# A nanobody against Branchiostoma D-dopachrome decarboxylase

The target, D-dopachrome decarboxylase from Branchiostoma: MPLAHIKTNLSPDQFSDDFMKETSQMIAELLEKEEWRVTVHVDAGQRMLRAGSFEPYIQFEIAAIKSFDDEADKEKYSKAFFDYLSEKLPVKYDRIVVIFHRLASEDVGIKGTLNSILVKK

The starting nanobody: QVQLQESGGGLVQAGGSLRLSCAASGSVSGVPIMGWYRQAPGKQRELVAHSRKYAPNEYADSVKGRFTISRDNAKNTVYLQMNSLKPEDTAVYYCNAKDFLSRGGRQEYWGQGTQVTVSS

Structure prediction before any mutation:
């Protein structure tokens, strides 16, 4: 259940439907999760000050179950996200922050129950 | 549905080179992971290389520095350049595709295999 949240001062016009779809596919491939489990949420046009500057900035937060337990995996994911975002959007590498959120299966509600209950044995 | 067609296998002397190709056809949505596995007689199928779009390519330790995987996304084709071949590289080489993007579809596809034989 990857849940991605892009928070940025970039204009909403930078985030086409094609960008949204490609980002969903990129996350699915990178984390090896079925794409129907991926959510991409963009908060664009936000007032953001980073390191004393109003220049373009992206805060990319991603939450997932079991994907973020290993530091070596997260380093690989961080590099992939930085490369992807700086390639696709007009933002410099040093104005991106990636935040990983580890979700416990019992803390995710889905289908009127808990993910931990649906995947039990 | 994805179908994989391998080509480029054959007989080569040790130290020689071969280039394998695998073309994917059918309904390929998004960007599947493509790669090569091999199986020698009496052994388990093992990973040789993966091509990934959003992460570095991966190689088995036994082939690093000798084999190079590349991918032509426009043709949905993956290549394996095999240099400095050794008799230990003799195996059937299988193309593999992993598709995480199809809703309710298959996640993994295999080709029929192509024989690579390296003579001493």
């Amino acid at each position: 259940m990857p849940l991605a949240h892009i928070k940025t001062n970039l204009s909403p016009d930078q985030f086409s439907d094609d960008f949204m779809k490609e980002t969903s596919q990129m996350i699915a491939e990178l984390l090896e999760k079925e794409e129907w489990r991926v959510t991409v949420h963009v908060d664009a046009g936000q007032r953001m000050l980073r390191a004393g500057s109003f220049e373009p900035y992206i805060q990319f937060e991603i939450a997932a179950i079991k994907s973020f337990d290993d530091e070596a995996d997260k380093e690989k994911y961080s590099k992939a996200f930085f490369d992807y975002l700086s390639e696709k959007l007009p933002v410099k590498y040093d104005r991106i922050v990636v935040i990983f959120h580890r979700l416990a299966s019992e803390d995710v509600g889905i289908k009127g129950t808990l993910n931990s209950i649906l995947v039990k044995k | 549905q994805v179908q994989l067609q391998e080509s480029g296998g054959g007989l080569v002397q040790a130290g020689g080179s071969l280039r394998l190709s695998c073309a994917a056809s059918g309904s390929v949505s998004g960007v599947p992971i493509m790669g090569w596995y091999r199986q020698a007689p009496g052994k388990q199928r093992e990973l040789v290389a993966h091509s990934r779009k959003y992460a570095p390519n991966e190689y088995a330790d036994s082939v690093k520095g000798r084999f190079t995987i590349s991918r032509d996304n426009a043709k949905n084709t993956v290549y394996l350049q095999m240099n400095s071949l050794k008799p230990e590289d003799t195996a059937v080489y299988y193309c593999n595709a992993k598709d995480f993007l199809s809703r309710g579809g298959r996640q993994e596809y295999w080709g029929q295999g192509t024989q690579v034989t390296v003579s001493s």

The site comprised a helical stretch of the target from Glu22 to Leu30, a loop from Glu32 to Glu34, the adjoining Glu35 and Trp36, and helical residues Lys76, Ala80 and Tyr84. Every structure and effect described here was computed, and none was confirmed by experiment. Numbering runs sequentially along each chain and follows no antibody scheme.

In the binder's CDR1, Ile33 lay against target Glu29. In CDR2, Arg52 formed a salt bridge with Glu32, Lys53 made a backbone hydrogen bond to Glu29, and Tyr54 hydrogen-bonded to Glu22 while touching Met26, Glu29 and Tyr84. In CDR3, Phe100 rested on Glu32 and Lys33 and paired its backbone with that of Glu35, while Leu101 met Gln25 and Glu35.

Each mutant was built from and compared with the template, the best design up to that point. Replaced residues always belong to the binder.

## Contacts along the Glu29 helix

With tryptophan in place of Tyr54 and alanine in place of Arg106, the complex was predicted to be about equally stable. The larger ring added target Gln25 to its neighbours, and the hydrogen bond to Glu22 gave way to a backbone one with Glu29. Ala106 touched Glu34 and made a backbone hydrogen bond to it, where arginine had held no lasting contact. Binder Ile33 also reached Glu32. These additions brought no clear benefit, and the template was kept.

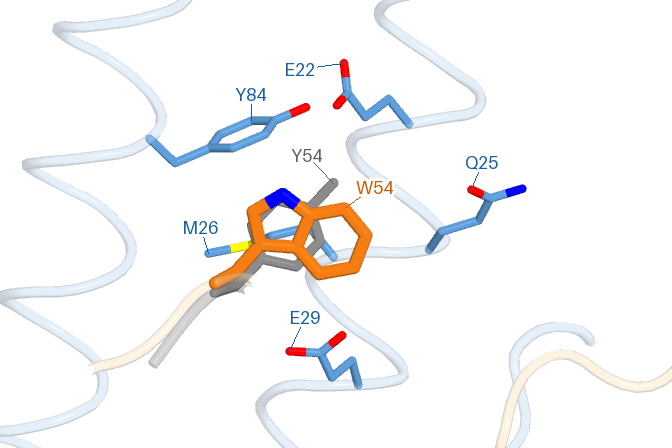
Tryptophan in place of Tyr54 near target Glu22, Gln25, Met26, Glu29 and Tyr84, with the old side chain gray, the new one orange and the target's residues blue. These views use one predicted model apiece and draw its polar contacts as dashes; the text counts only contacts that most of the models share.

Given glutamate in place of Leu101 and glutamine in place of Arg103, the model expected diminished binding. Leucine had lain against target Gln25 and Glu35, whereas Arg103 had no stable partner. The mutant could not be placed reliably, but a carboxylate beside Glu35 would plausibly have been repelled.

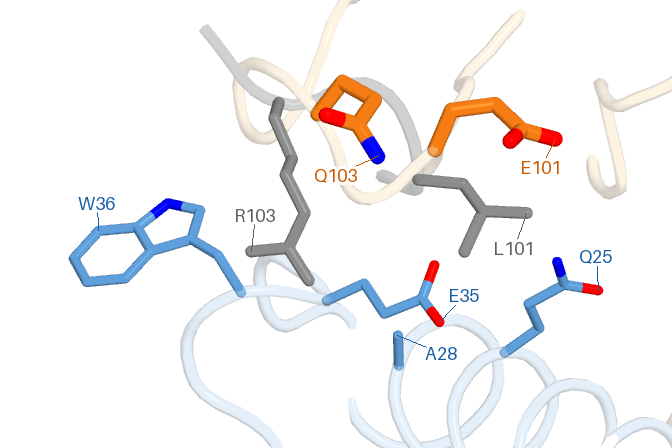
Glutamate in place of Leu101 and glutamine in place of Arg103, with target Gln25, Ala28, Glu35 and Trp36.

Tyrosine in place of Ile33, with phenylalanine in place of Arg103, made the binder a poorer partner in the prediction. Its position on the target was uncertain. A rigid ring may have been too bulky where isoleucine met Glu29, although the second replacement could also have been responsible.

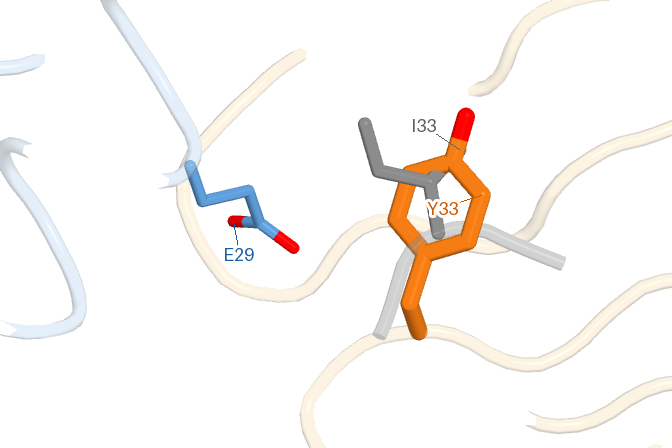
Tyrosine in place of Ile33, beside target Glu29.

The complex bearing glutamine in place of Ile33 and glycine in place of Arg103 was modelled as about as tight as the template's, and the template stayed. No dependable structure showed whether glutamine kept the contact with target Glu29. The tie tentatively suggested that a flexible side chain was tolerated at 33 and that Arg103 was dispensable.

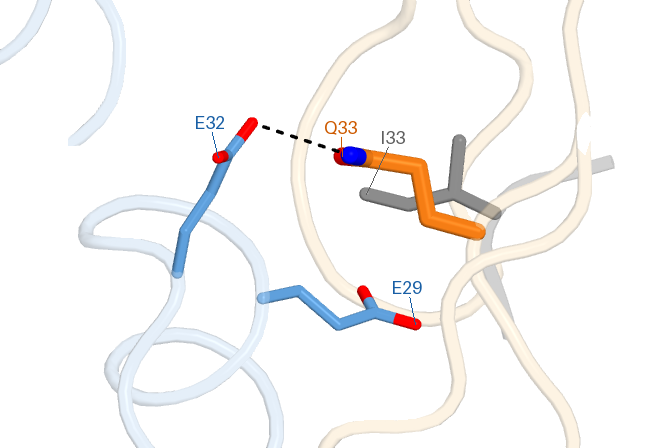
Glutamine in place of Ile33, near target Glu29 and Glu32.

Leucine in place of Lys53 and serine in place of Arg103 produced looser predicted binding, with no well-defined arrangement. Lys53 had bonded to target Glu29 through the backbone, which leucine could in principle also do. Removing two positive charges near an acidic surface may have mattered more.

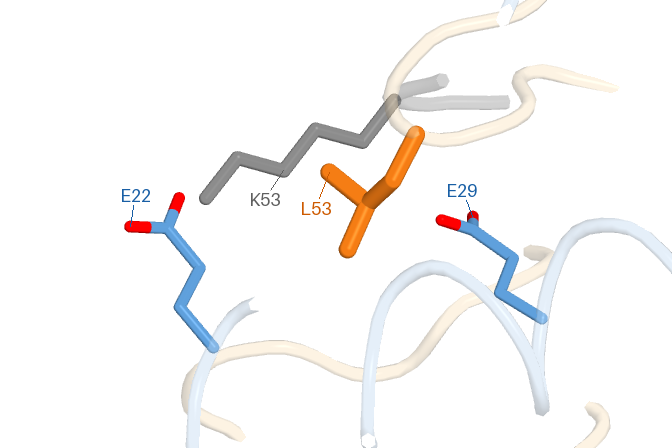
Leucine in place of Lys53, laid onto the earlier design's pose, with target Glu22 and Glu29.

## CDR2 and its neighbours

Following a combination of valine in place of Arg52, tryptophan in place of Tyr54, alanine in place of Pro56 and alanine in place of Arg106, the modelled complex was more stable. This mutant became the template. Trp54 covered target Glu22, Met26, Glu29 and Tyr84 and hydrogen-bonded to Glu29, and Ala106 again engaged Glu34. The Arg52 salt bridge and Lys53 backbone bond disappeared, and neither Val52 nor Ala56 held a regular contact. Elsewhere, binder Glu58 formed a salt bridge with Lys76, and Leu101 reached Glu29.

Since Trp54 and Ala106 together had earlier been neutral, the gain appeared to require the replacement at 52, at 56 or at both. These may have let CDR2 settle differently against the helices.

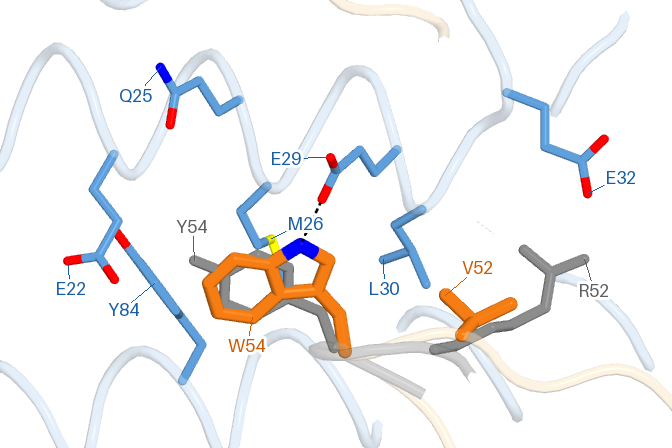
Tryptophan in place of Tyr54 and valine in place of Arg52, with target Glu22, Met26, Glu29, Glu32 and Tyr84.

Given serine in place of Val31, arginine in place of Lys53, tyrosine in place of Trp54 and arginine in place of Ala106, binding was expected to decline. Val31 had only grazed target Glu29, and Lys53 no longer had a partner. The two reversions removed the residues engaging the helical face and Glu34, making them reasonable suspects, but the mutant's placement was too uncertain to tell.

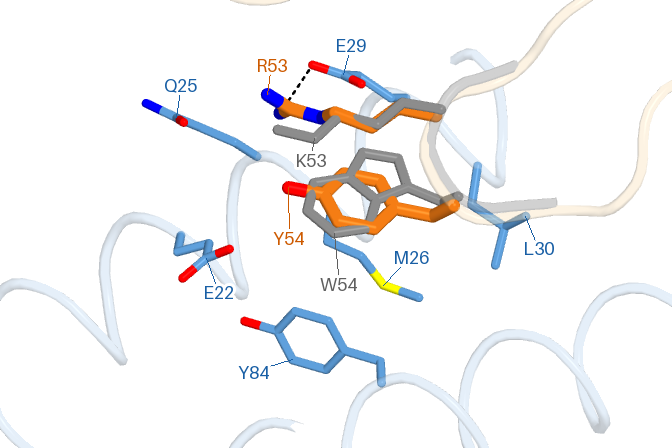
Tyrosine in place of Trp54 and arginine in place of Lys53, with target Glu22, Met26, Glu29 and Tyr84.

Serine in place of Ala55 and isoleucine in place of Ala106 made the binder hold the target far less well in the model. The template's alanines sat against target Lys76 and Glu34, respectively. No trustworthy arrangement emerged, but a hydroxyl may have suited the first contact poorly, or a branched side chain may have crowded the second.

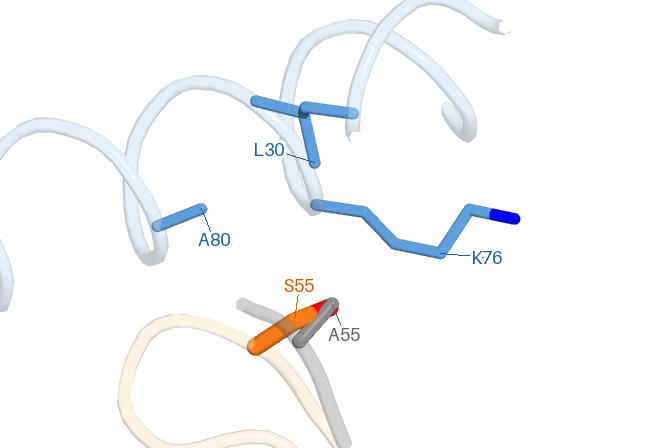
Serine in place of Ala55, near target Leu30, Lys76 and Ala80.

## The aromatic residues and the Lys76 side

The complex bearing isoleucine in place of Val31, phenylalanine in place of Ile33, glutamine in place of Glu58 and tryptophan in place of Phe100 was predicted to be much looser, and its geometry was unresolved. Three side chains had grown around target Glu29, Glu32 and Lys33, and the charge that paired with Lys76 was gone. Crowding, lost attraction or both could have accounted for the result.

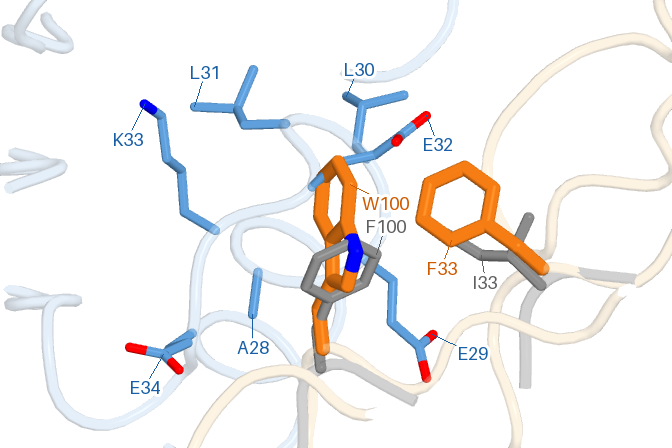
Tryptophan in place of Phe100 and phenylalanine in place of Ile33, laid onto the earlier design's pose, with target Ala28 through Glu34.

Lysine in place of Trp54 and phenylalanine in place of Leu101 produced far weaker computed binding and no reliable structure. Lysine might seem a match for target Glu22 and Glu29, but it lacks the broad face that tryptophan laid on Met26 and Tyr84. Phenylalanine may also have fitted badly among Gln25, Glu29 and Glu35.

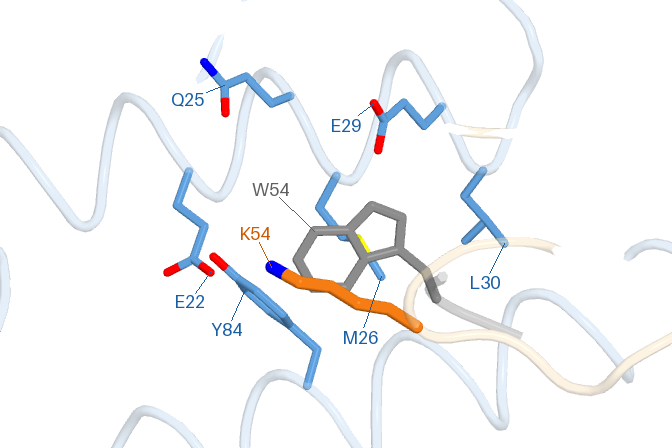
Lysine in place of Trp54, laid onto the earlier design's pose, with target Glu22, Met26, Glu29 and Tyr84.

With leucine in place of each of Ala55, Glu58 and Phe100, and glycine in place of Leu101, the predicted complex was much less stable. The mutant had no settled position. Both residues facing target Lys76 had changed, and CDR3 had less nonpolar surface to offer the stretch from Gln25 to Glu35, so several losses may have combined.

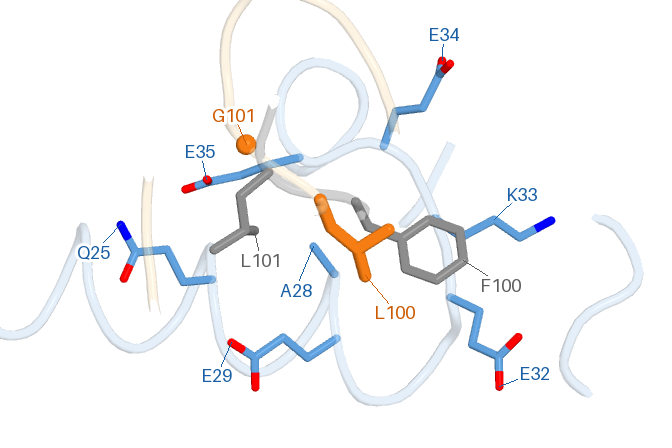
Leucine in place of Phe100 and glycine in place of Leu101, with target Gln25, Glu29, Glu32, Lys33 and Glu35.

Given leucine in place of Glu58 and glutamine in place of Ala106, the model expected sharply diminished binding and could not place the binder with confidence. Leucine could not form the salt bridge to target Lys76, and glutamine may have been too large for the close backbone approach to Glu34.

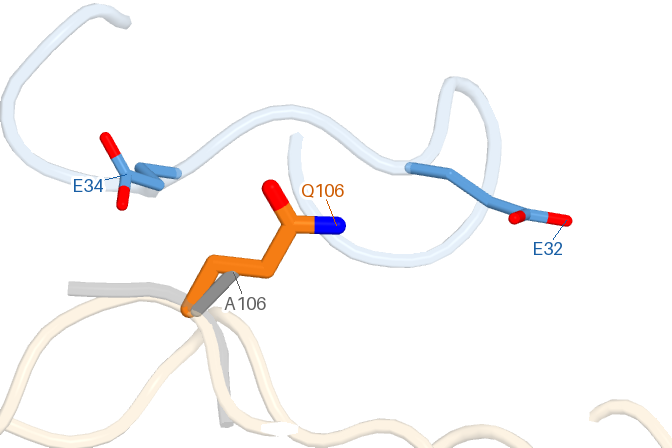
Glutamine in place of Ala106, laid onto the earlier design's pose, with target Glu32 and Glu34.

Aspartate in place of Glu58 and leucine in place of Phe100 made predicted binding far worse, again without a dependable structure. Aspartate kept the charge but, being one carbon shorter, may have fallen short of target Lys76. Leucine also removed the ring that lay over Glu32 and Lys33, and the two effects could not be separated.

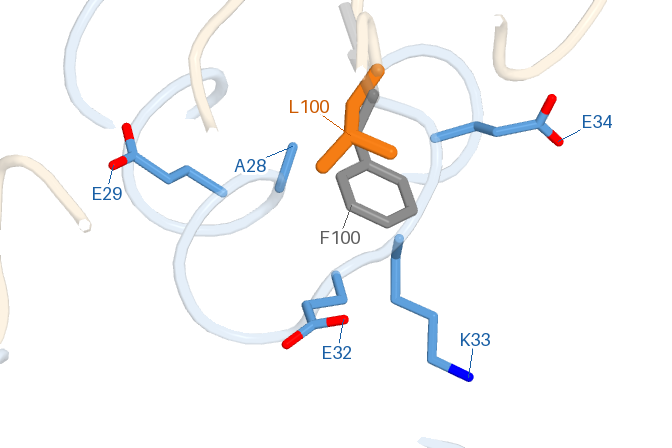
Leucine in place of Phe100, with target Ala28, Glu29, Glu32, Lys33 and Glu34.

## The rim and centre of the interface

The complex bearing glycine in place of Pro32 and aspartate in place of Gly104 was predicted to be much tighter, and this mutant became the template. Neither original residue had a lasting contact. Gly32 only brushed target Glu29, and Asp104 found no partner. Binder Glu58 now also nestled against Lys76, while Ile33 and Trp54 lost their packing on Glu29. These shifts hardly explained so large a gain. Proline restricts a backbone and glycine frees it, so altered loop shapes were one possibility.

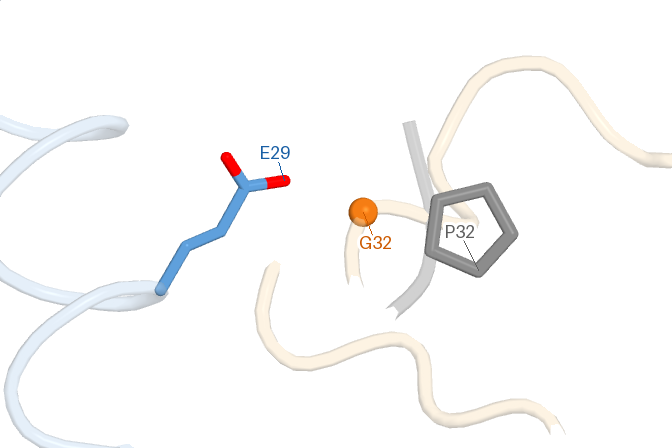
Glycine in place of Pro32, beside target Glu29.

Serine in place of Gly30 and leucine in place of Ser102 produced roughly equivalent predicted binding, and neither was carried forward. Position 30 still just skimmed target Glu29, and 102 remained uninvolved. Binder Gly32 gained a backbone hydrogen bond to Glu29, Ile33 touched that residue again, and packing on Glu34 passed from Ala106 to Phe100, all to little net effect.

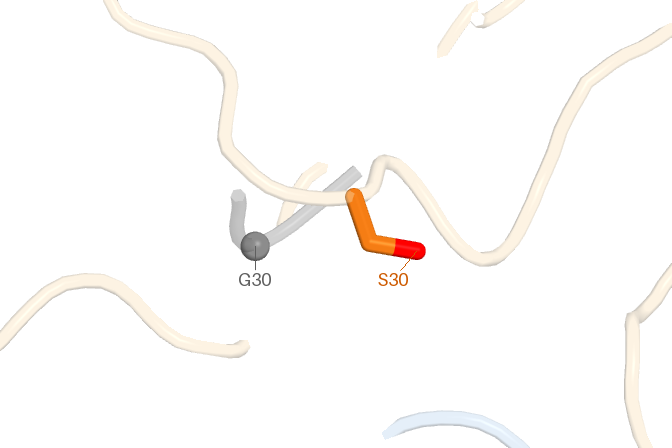
Serine in place of Gly30, with the old binder laid onto the new pose and no target residue close enough to draw.

With tyrosine in place of Trp54 and leucine in place of Phe100, the modelled complex was far less stable. Tyrosine still touched target Met26 and Tyr84, but lost the contact with Glu22 and the hydrogen bond to Glu29. Leucine kept phenylalanine's partners and the backbone bond to Glu35. The visible losses thus pointed to position 54, although the smaller leucine may also have covered its partners less well.

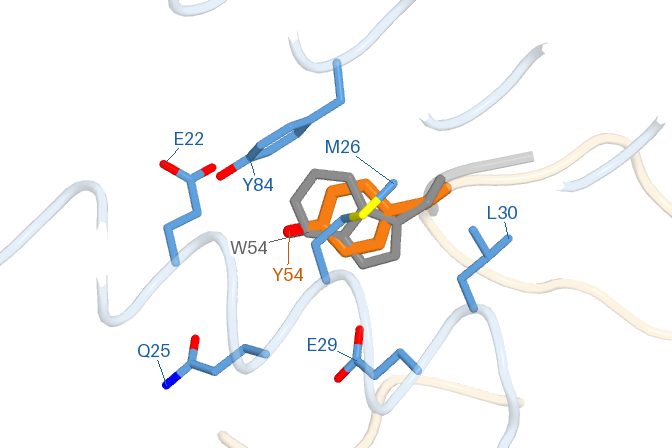
Tyrosine in place of Trp54, with target Glu22, Gln25, Met26, Glu29, Leu30 and Tyr84.

Given tyrosine in place of Met34 and proline in place of Asn57, the model expected improved binding, and both were kept. Neither position had a persistent target contact before or after. Nearby, binder Ile33 regained Glu29, Val52 came to rest on it, and His50 hydrogen-bonded to Glu32. The effect was probably indirect, perhaps through repacking beneath CDR1 or stiffening of CDR2.

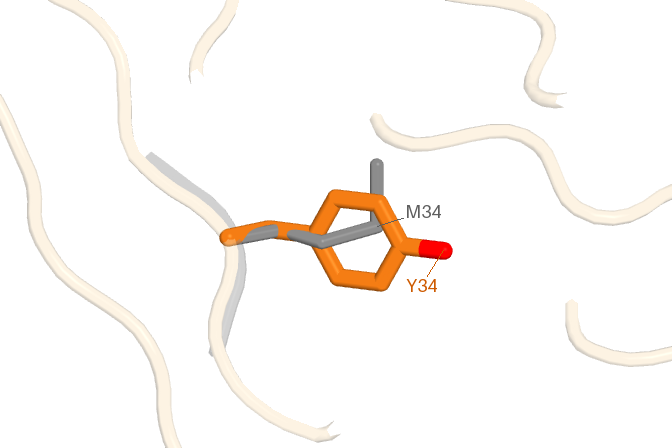
Tyrosine in place of Met34, with no target residue close enough to draw.

## The complete interface

That mutant was the best design overall, with a confidently modelled interface and far stronger predicted binding than the starting nanobody. It carried Gly32, Tyr34, Val52, Trp54, Ala56, Pro57, Asp104 and Ala106.

The final sequence: QVQLQESGGGLVQAGGSLRLSCAASGSVSGVGIYGWYRQAPGKQRELVAHSVKWAAPEYADSVKGRFTISRDNAKNTVYLQMNSLKPEDTAVYYCNAKDFLSRDGAQEYWGQGTQVTVSS

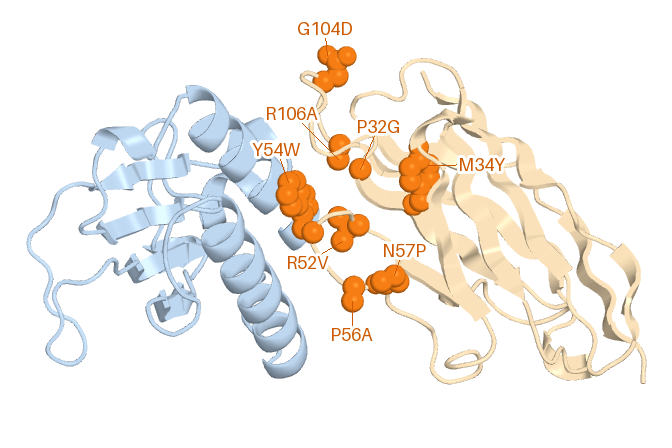
The whole final complex, with the target pale blue, the binder pale orange and side chains that differ from the start as orange spheres.

## What the target wanted from a binder

The predictions favored a broad aromatic at binder position 54, with tryptophan spanning target Glu22, Met26 and Tyr84 and hydrogen-bonding to Glu29. Around Glu29 they favored moderate aliphatic side chains, namely Ile33, Val52 and Leu101, since even a glutamate offers a hydrocarbon stem to lean on. Phe100 covered Glu32 and Lys33 and paired its backbone with Glu35, while a small residue at 106 suited the approach to Glu34.

The favored polar contacts were specific: binder Glu58 paired with target Lys76, and His50 and Lys98 met Glu32 through a hydrogen bond and a salt bridge, respectively. Adding positive charge was no general recipe, despite the acidic site, and gains also came from loop positions with little direct contact.

The predictions argued against aromatics at 33, bulk at 106, and replacing Ala55, Glu58, Phe100, Leu101 or an established Trp54. Because every mutant combined replacements, these cautions remained inferences about the individual positions.